The target is a TonB C-terminal domain-containing protein from Myxococcota, possibly just one domain of it: MKLGVPMGGQLGEHRGMHVTVTVTVRGKRVPVEQVSDRRAAAAFEQAARDVGKRLGAVKCPEHRKPPTNVRVHFEPNGAADLAYDSCCEKLGQAVQKALG

The starting binder is a nanobody of 120 residues: QVQLQESGGGLVQPGGSLRLSCAASGFTSSILFMSWVRQAPGEGREWVSSITLSSGYTFYAKSVKGRFTIARDNVKNTLYLLMDSLKSDDTAVYYCAKVAFSGGGLVTSWGQGTQVTVSS

Predicted structure:
Amino acid sequence: MKLGVPMGGQLGEHRGMHVTVTVTVRGKRVPVEQVSDRRAAAAFEQAARDVGKRLGAVKCPEHRKPPTNVRVHFEPNGAADLAYDSCCEKLGQAVQKALG
Amino acid sequence: QVQLQESGGGLVQPGGSLRLSCAASGFTSSILFMSWVRQAPGEGREWVSSITLSSGYTFYAKSVKGRFTIARDNVKNTLYLLMDSLKSDDTAVYYCAKVAFSGGGLVTSWGQGTQVTVSS
């Protein structure tokens, strides 16, 4: 198994980092794969791929580590949150700069 | 903070057309995606359409596919929803939503809505 490079239908083998996508359905957080409205899910999945592309080259200037466990959560109305694990505050600042 | 303002709603007969606009004041360079969402009387909000700004892909709910077109004017930084072949079931307040990067995360902004009424 290759870490960080999913197979099976992605936009080729070279893409941004993996992003876990969840959606609120009736007050419960579920994986996007379980969302019955597949057209809305496809929009959320593409938005998350764009996040992964934006973050794909980001590394902490001190530890040279990327953000990990990158997660985007969508509400049914389209609101979204981003979360990730960071080795230190400097990685968080690098992420903020890359997204800003 | 970016402010979203919808316009272009109104009263139209079935089969008619309307163009909704969503003007964003302020810079839009950090936008992840924009959406149209509608709410009919007595119902929850229903996703209608989205466009991803970096990749440019468009997405539509099954109920509007083939009748509605989402589009962005890059010069005016304005989002449009072109609605053709309108039906009474399309009667709703239409909201523009924007998801943008801010402060290392994502922030969602909503407009105030524009009323679309399709009456026979």
């Amino acid at each position: 198994m290759k870490l960080g490079v999913p197979m099976g239908g992605q936009l080729g083998e070279h893409r941004g980092m993996h992003v876990t996508v969840t959606v609120t359905v009736r007050g419960k957080r579920v994986p996007v794969e379980q969302v019955s409205d597949r057209r809305a899910a496809a929009a959320f999945e593409q938005a998350a791929r764009d996040v992964g592309k934006r973050l794909g080259a980001v590394k902490c200037p001190e530890h040279r580590k990327p953000p990990t466990n990158v997660r985007v959560h969508f509400e049914p109305n389209g609101a979204a949150d981003l979360a990730y694990d960071s080795c230190c505050e400097k990685l968080g600042q690098a992420v903020q700069k890359a997204l800003g | 903070q970016v402010q979203l303002q919808e316009s272009g709603g109104g009263l139209v007969q079935p089969g008619g057309s309307l163009r909704l606009s969503c003007a964003a004041s302020g810079f839009t360079s950090s936008i992840l995606f924009m959406s149209w969402v509608r709410q009919a009387p007595g119902e929850g909000r229903e996703w209608v359409s989205s466009i991803t700004l970096s990749s440019g892909y468009t997405f539509y709910a099954k109920s509007v596919k083939g009748r509605f077109t989402i589009a962005r004017d890059n010069v005016k930084n304005t989002l449009y929803l072109l609605m053709d072949s309108l039906k009474s079931d399309d009667t709703a307040v239409y909201y523009c939503a924007k998801v943008a990067f801010s402060g290392g995360g994502l922030v969602t902004s909503w407009g105030q809505g524009t009323q679309v009424t399709v009456s026979s």

The site spans helices and strands of the target. A helical stretch from Arg39 to Arg54 mixes small nonpolar residues, including Ala43, Ala47 and Val51, with polar Gln46 and Asp50. Phe74, Ala79, Ala80 and Leu82 lie in strands, Asn77 and Tyr84 in loops, and Leu99 in another helix. Numbering is sequential along each chain and follows no antibody scheme.

All the structures and changes in binding here come from computation, not measurement. Each mutant is made from, and compared with, the best design so far, called the incumbent.

## Mutant 1: F101L

What happens when leucine replaces the binder's Phe101 in CDR3? Computed binding goes down sharply. Phenylalanine rests against the target's Val51 and Leu99, whereas the mutant cannot be placed on the target with confidence. Leucine is also hydrophobic, but it may lack the breadth to span these residues on separate helices.

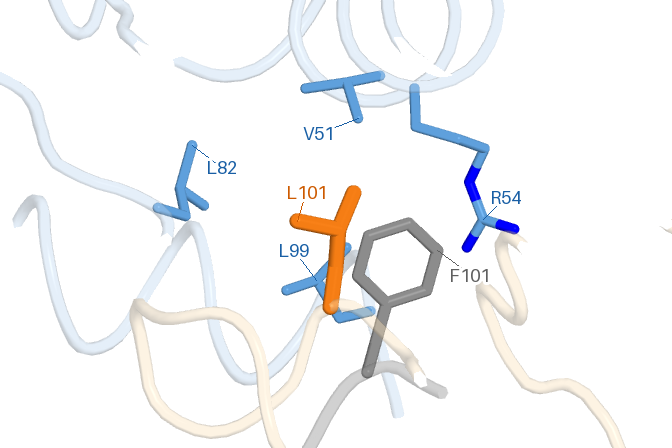
F101L is shown with the old side chain in gray, the new one in orange, and target Val51, Arg54, Leu82 and Leu99 in blue. Dashes in these pictures mark polar contacts in a single prediction; some don't hold up in repeat predictions, and the text doesn't count them.

## Mutant 2: F33A

How does the binder fare with Phe33 in CDR1 cut back to alanine? It comes out far behind in the prediction. The ring lies against the target's Ala47 and Phe74, and without it no reliable binding arrangement emerges. A lone methyl group probably leaves too much of this nonpolar space empty.

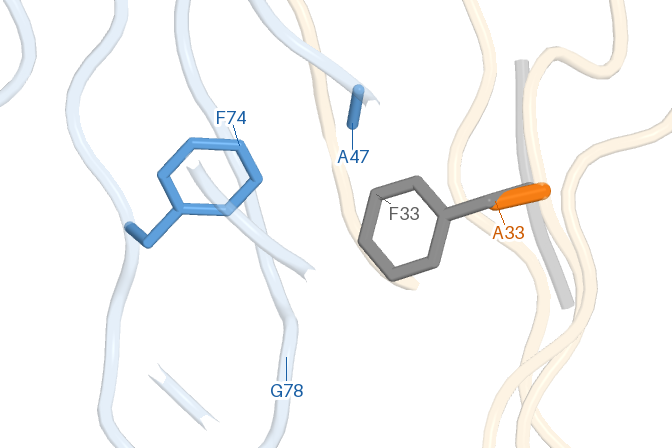
F33A is laid onto the earlier design's pose, beside target Ala47, Phe74 and Gly78.

## Mutant 3: T108V

What follows from exchanging the binder's Thr108 in CDR3 for valine? Computed binding goes down steeply. Threonine touches the target's Ala79 and hydrogen-bonds to the backbone of Ala80, while the mutant's placement is uncertain. Valine has nearly the same shape, with a methyl in place of the hydroxyl, so the missing hydrogen bond is the likely cause.

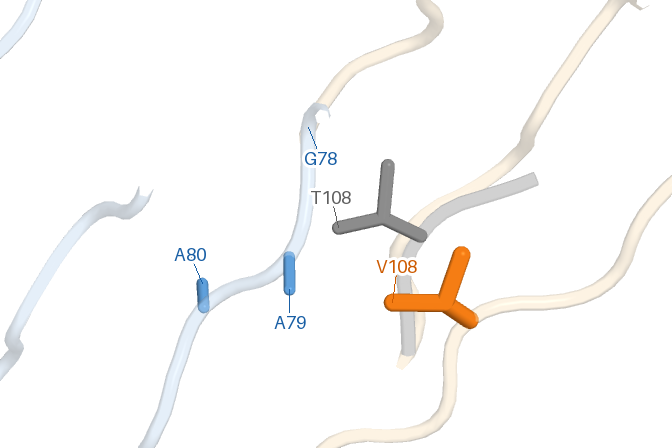
T108V is shown with target Gly78, Ala79 and Ala80.

## Mutant 4: F101I

How does isoleucine compare with phenylalanine at binder position 101? The mutant comes out far behind in the prediction. No dependable model of its complex shows what becomes of the contacts with target Val51 and Leu99. Isoleucine branches close to the backbone and, like leucine, may be a poor substitute for a long, flat ring.

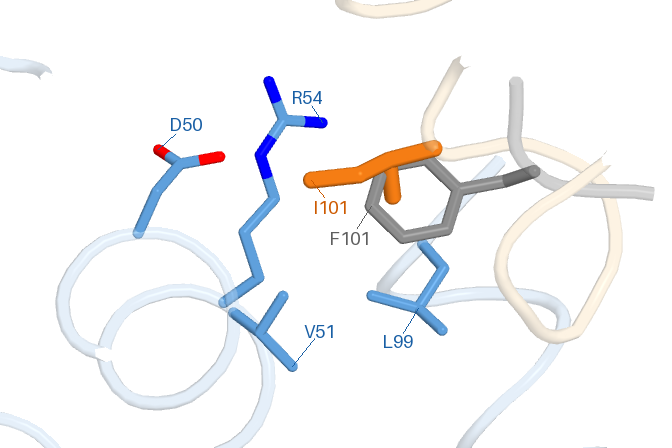
F101I appears among target Asp50, Val51, Arg54 and Leu99.

## Mutant 5: F33L

What does leucine do in place of the binder's Phe33? Computed binding goes up, and this mutant becomes the incumbent. Where phenylalanine presses against the target's Ala47 and Phe74, leucine only grazes them, so the contacts alone do not explain the gain. Given the result with alanine, one reading is that the position needs some nonpolar bulk but accommodates a medium side chain more easily than a ring.

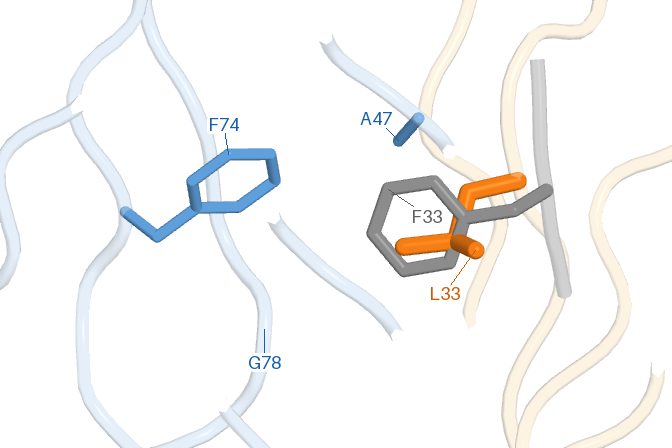
F33L is shown beside target Ala47, Phe74 and Gly78.

## Mutant 6: G104N

What changes when the binder's Gly104 in CDR3 becomes asparagine? Computed binding stays about level, and the incumbent keeps its glycine. Glycine only brushes the target's Leu82, Tyr84 and Gln96. Asparagine lies against Tyr84 and hydrogen-bonds to it, and the binder's Val37 gains contact with target Asn77. The cost of taking an amide out of water, or of restricting the loop's shape, may cancel these additions.

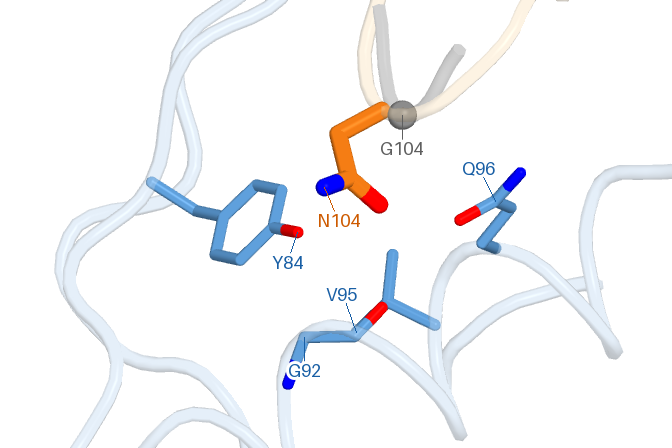
G104N is shown with target Tyr84, Gly92, Val95 and Gln96.

## Mutant 7: S55Q

How does lengthening the binder's Ser55 in CDR2 to glutamine turn out? The mutant comes out behind in the prediction. Serine hydrogen-bonds to the target's Asp50, whereas glutamine merely skims the target's Lys53, probably because its polar end sits too far out.

Other contacts shift too. Binder Ser29 loses its backbone hydrogen bond to target Arg54, and binder Thr52 leaves target Ala47. New contacts from binder Val37, Ser54 and Phe101, to target Asn77, Asp50 and Arg54 respectively, apparently fail to compensate.

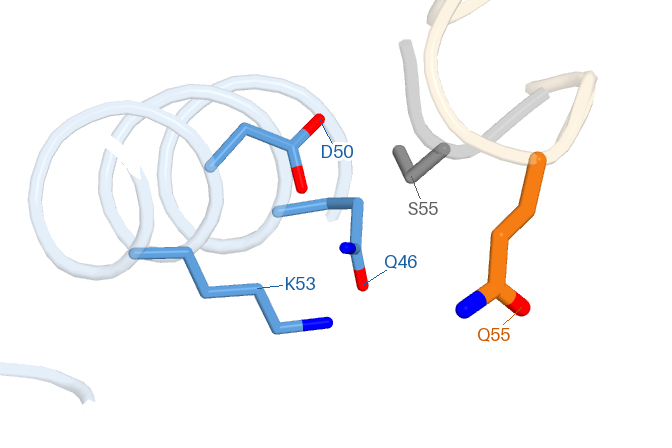
S55Q appears beside target Gln46, Asp50 and Lys53.

## Mutant 8: F101L

What does F101L do now that the binder carries Leu33? Computed binding again goes down by a wide margin. The incumbent's ring still meets the target's Val51 and Leu99, and the mutant again lacks a trustworthy placement. The replacement in CDR1 does not seem to ease the need for this ring in CDR3.

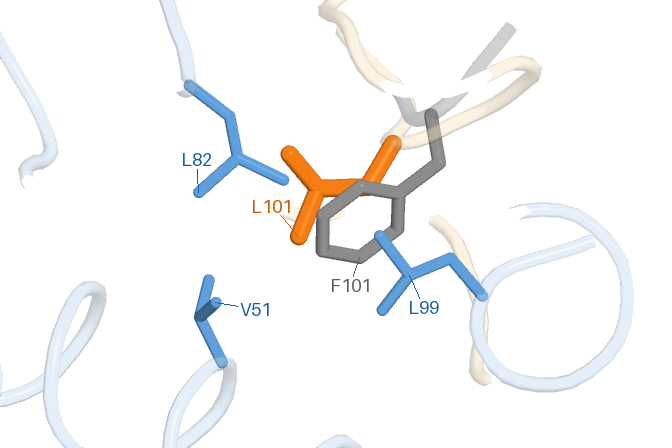
F101L is shown with target Val51, Leu82 and Leu99.

## Mutant 9: F59L

What is the effect of leucine in place of the binder's Phe59 in CDR2? This mutant comes out far behind in the prediction. Phenylalanine covers the target's Ala42, Ala43 and Gln46. Leucine keeps those alanines but trades Gln46 for Arg39 and Ala40, while the binder's framework residues Trp47 and Lys65 lose contact with target Arg39.

Separating the positive lysine and arginine ought to help, yet it is evidently not enough. A flat ring probably suits this alanine-rich helix face better and keeps the neighboring framework in place.

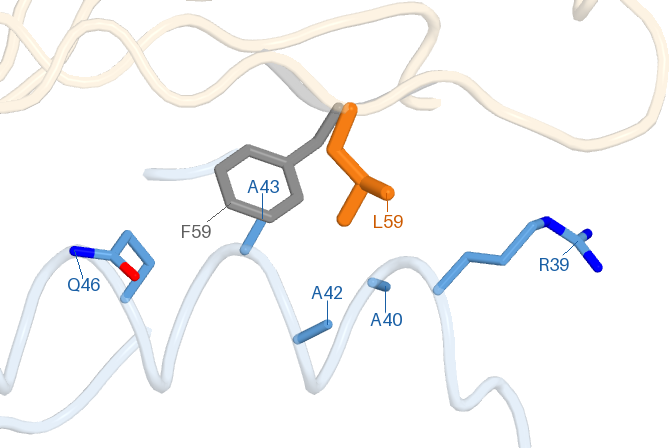
F59L is shown against target Arg39, Ala40, Ala42, Ala43 and Gln46.

## Mutant 10: L106I

What happens when the binder's Leu106 in CDR3 becomes its isomer, isoleucine? Computed binding goes down heavily. Leucine nestles against the target strand at Ala80, Asp81 and Leu82, but how the mutant sits is unresolved. Since size and hydrophobicity hardly change, the likely problem is shape: branching nearer the backbone may spoil the fit or disturb the loop.

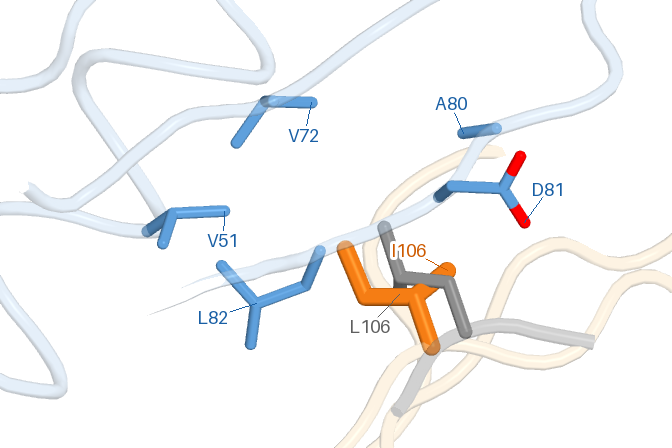
L106I appears among target Val51, Val72, Ala80, Asp81 and Leu82.

## Mutant 11: S54D

How does the binder respond when Ser54 in CDR2 becomes negatively charged aspartate? It comes out ahead in the prediction, so the incumbent now carries F33L and S54D. Serine makes only a glancing contact with the target's Asp50. Aspartate lies against that residue and forms a salt bridge with target Arg54, which also gains contact with the binder's Phe101. The salt bridge plausibly outweighs any repulsion between the neighboring aspartates.

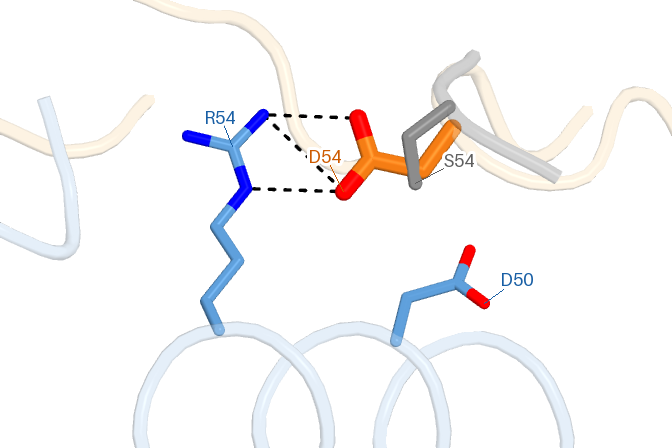
S54D is shown with target Asp50 and Arg54.

## Mutant 12: F101I

How does F101I fare with the binder's Leu33 and Asp54 in place? The prediction puts it far behind the incumbent. Phenylalanine here touches the target's Val51, Arg54 and Leu99, and isoleucine retains Arg54 and Leu99 but loses Val51. This supports the idea that the ring matters because it reaches across the whole patch.

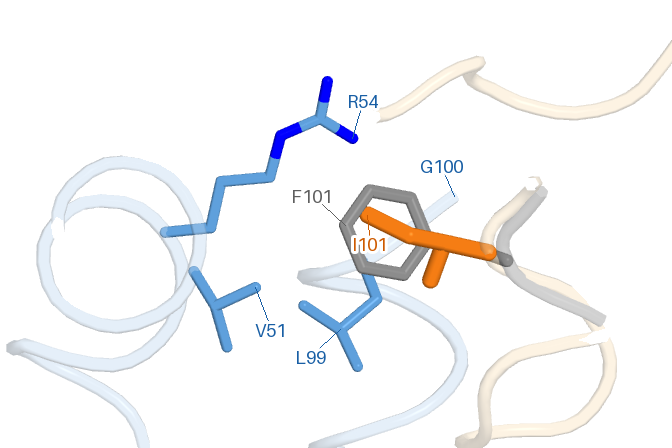
F101I appears beside target Val51, Arg54, Leu99 and Gly100.

## Mutant 13: Y57G

What comes of replacing the binder's Tyr57 in CDR2 with glycine? Computed binding goes up, and Y57G joins F33L and S54D in the incumbent. Tyrosine leans on the target's Gln46, while glycine has no lasting contact with the target. Elsewhere, binder Ser30 gains a hydrogen bond to target Arg54. The local contacts do not explain the improvement, though removing the ring may let the loops settle more favorably.

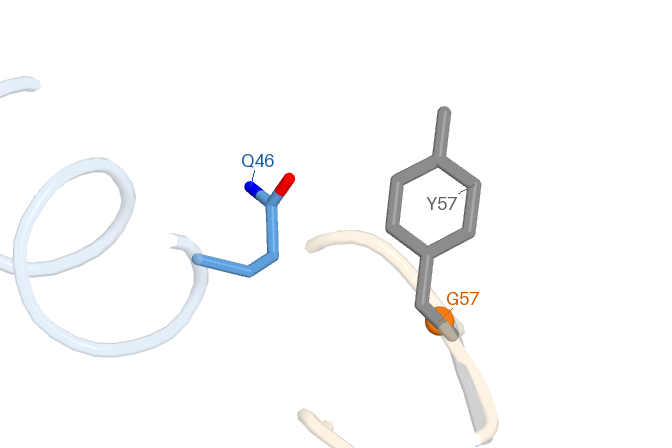
Y57G is shown next to target Gln46.

## Mutant 14: T52G

And what does glycine do in place of the binder's Thr52, in the same loop? The mutant comes out far behind in the prediction. Threonine sits against the target's Gln46 and Ala47, and glycine maintains neither contact. Binder Ser55 also loses its hydrogen bonds to target Gln46 and Asp50, although binder Val37 picks up target Asn77. Threonine seems both to fill space and to position its neighbor in the loop.

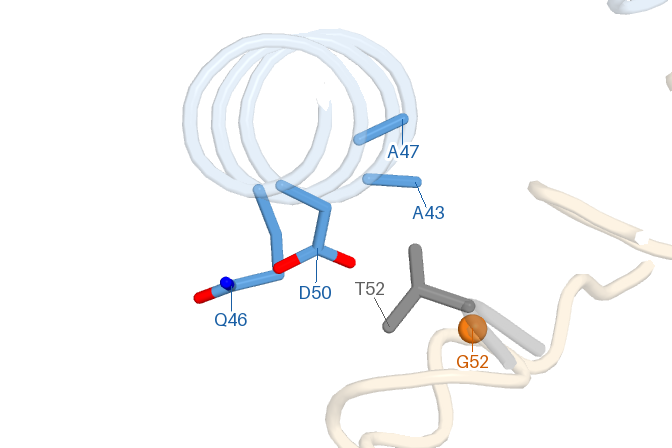
T52G is shown with target Ala43, Gln46, Ala47 and Asp50.

## Mutant 15: S55Q

What does S55Q do in a binder loop that now holds Asp54 and Gly57? Computed binding goes down, as before. The incumbent's serine fits against the target's Gln46 and hydrogen-bonds to both Gln46 and Asp50. Glutamine makes only faint contact with these and with target Lys53. The lost hydrogen bonds probably matter more than the contact gained between binder Val37 and target Asn77.

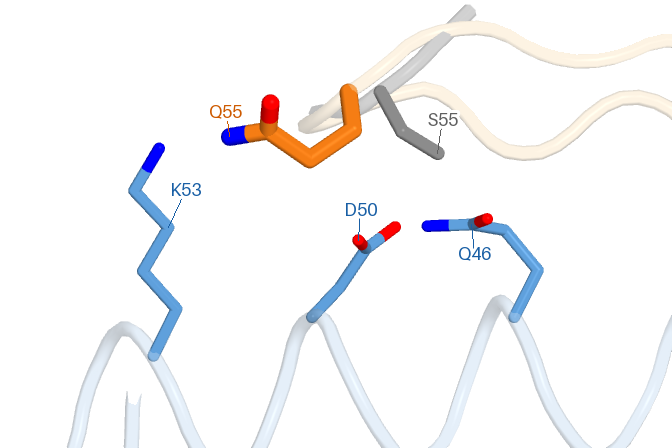
S55Q is shown near target Gln46, Asp50 and Lys53.

## Mutant 16: T52Q

What results when the binder's Thr52 grows into glutamine? Computed binding goes down a long way. Glutamine keeps threonine's contact with target Ala47 and hydrogen-bonds to the backbone of target Ala43, and binder Val37 reaches target Asn77. However, target Gln46 loses both its contact with this position and its hydrogen bond to binder Ser55. The backbone of binder Tyr60 also loses its hydrogen bond to target Arg39. Together with T52G, this suggests that compact threonine sets a spacing on which nearby contacts depend.

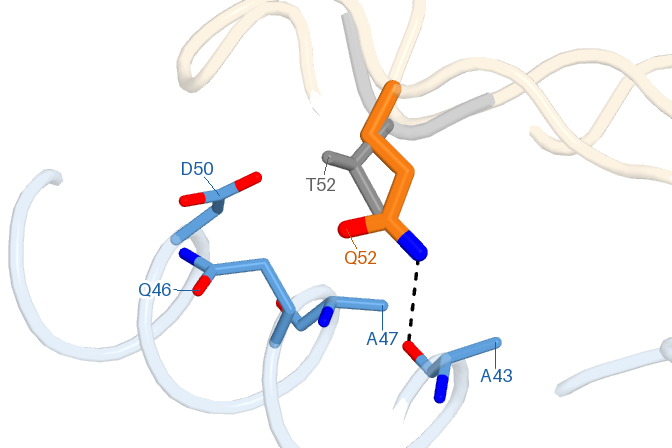
T52Q appears beside target Ala43, Gln46, Ala47 and Asp50.

## Mutant 17: S55N

How does asparagine, a shorter amide than glutamine, do in place of the binder's Ser55? It comes out behind in the prediction, and the incumbent stands. Asparagine still touches the target's Gln46 but lacks serine's hydrogen bonds to Gln46 and Asp50. Neither amide appears able to reproduce the geometry of the small hydroxyl group.

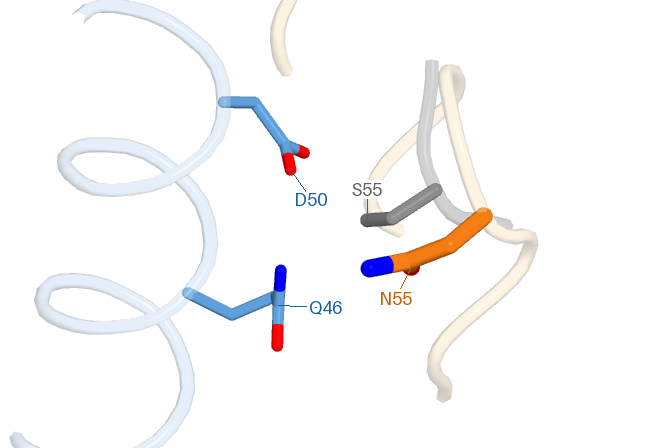
S55N is shown with target Gln46 and Asp50.

## What the target wants

The best design carries F33L, S54D and Y57G. It comes out far ahead of the starting nanobody in the prediction, with a confidently modelled interface.

Its sequence is: QVQLQESGGGLVQPGGSLRLSCAASGFTSSILLMSWVRQAPGEGREWVSSITLDSGGTFYAKSVKGRFTIARDNVKNTLYLLMDSLKSDDTAVYYCAKVAFSGGGLVTSWGQGTQVTVSS

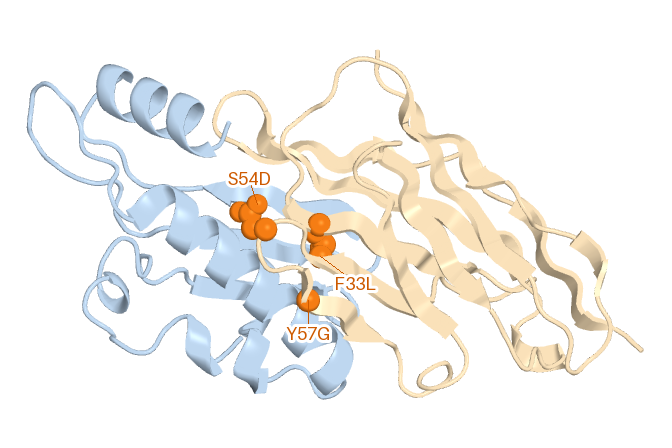
The whole final complex shows the target in pale blue and the binder in pale orange, with the side chains changed by F33L, S54D and Y57G as orange spheres.

The predictions favor nonpolar side chains of particular shapes. The binder's Phe101 spans target Val51, Arg54 and Leu99, its Phe59 covers the target helix around Ala43, and its Leu106 fits the target strand from Ala80 to Leu82. At binder position 33, leucine is preferred to both phenylalanine and alanine. The binder's Leu32, Trp47, Val99 and Trp110 also line the interface, but no mutant tests them.

Among polar contacts, the predictions favor short, well-placed side chains on the binder: Thr108 bonding to the backbone of target Ala80, Ser55 bonding to target Gln46 and Asp50, Thr52 seated against the helix, and Asp54 pairing with target Arg54. Binder position 57 does better with glycine than with tyrosine.

The replacements to avoid, by these predictions, are the smaller aliphatic ones tried at binder positions 59 and 101, isoleucine at 106, valine at 108, amides at 55, and glycine or glutamine at 52. An added hydrogen bond does not by itself raise computed binding, as G104N and T52Q show, so each new contact is best weighed against what it may cost the existing fit.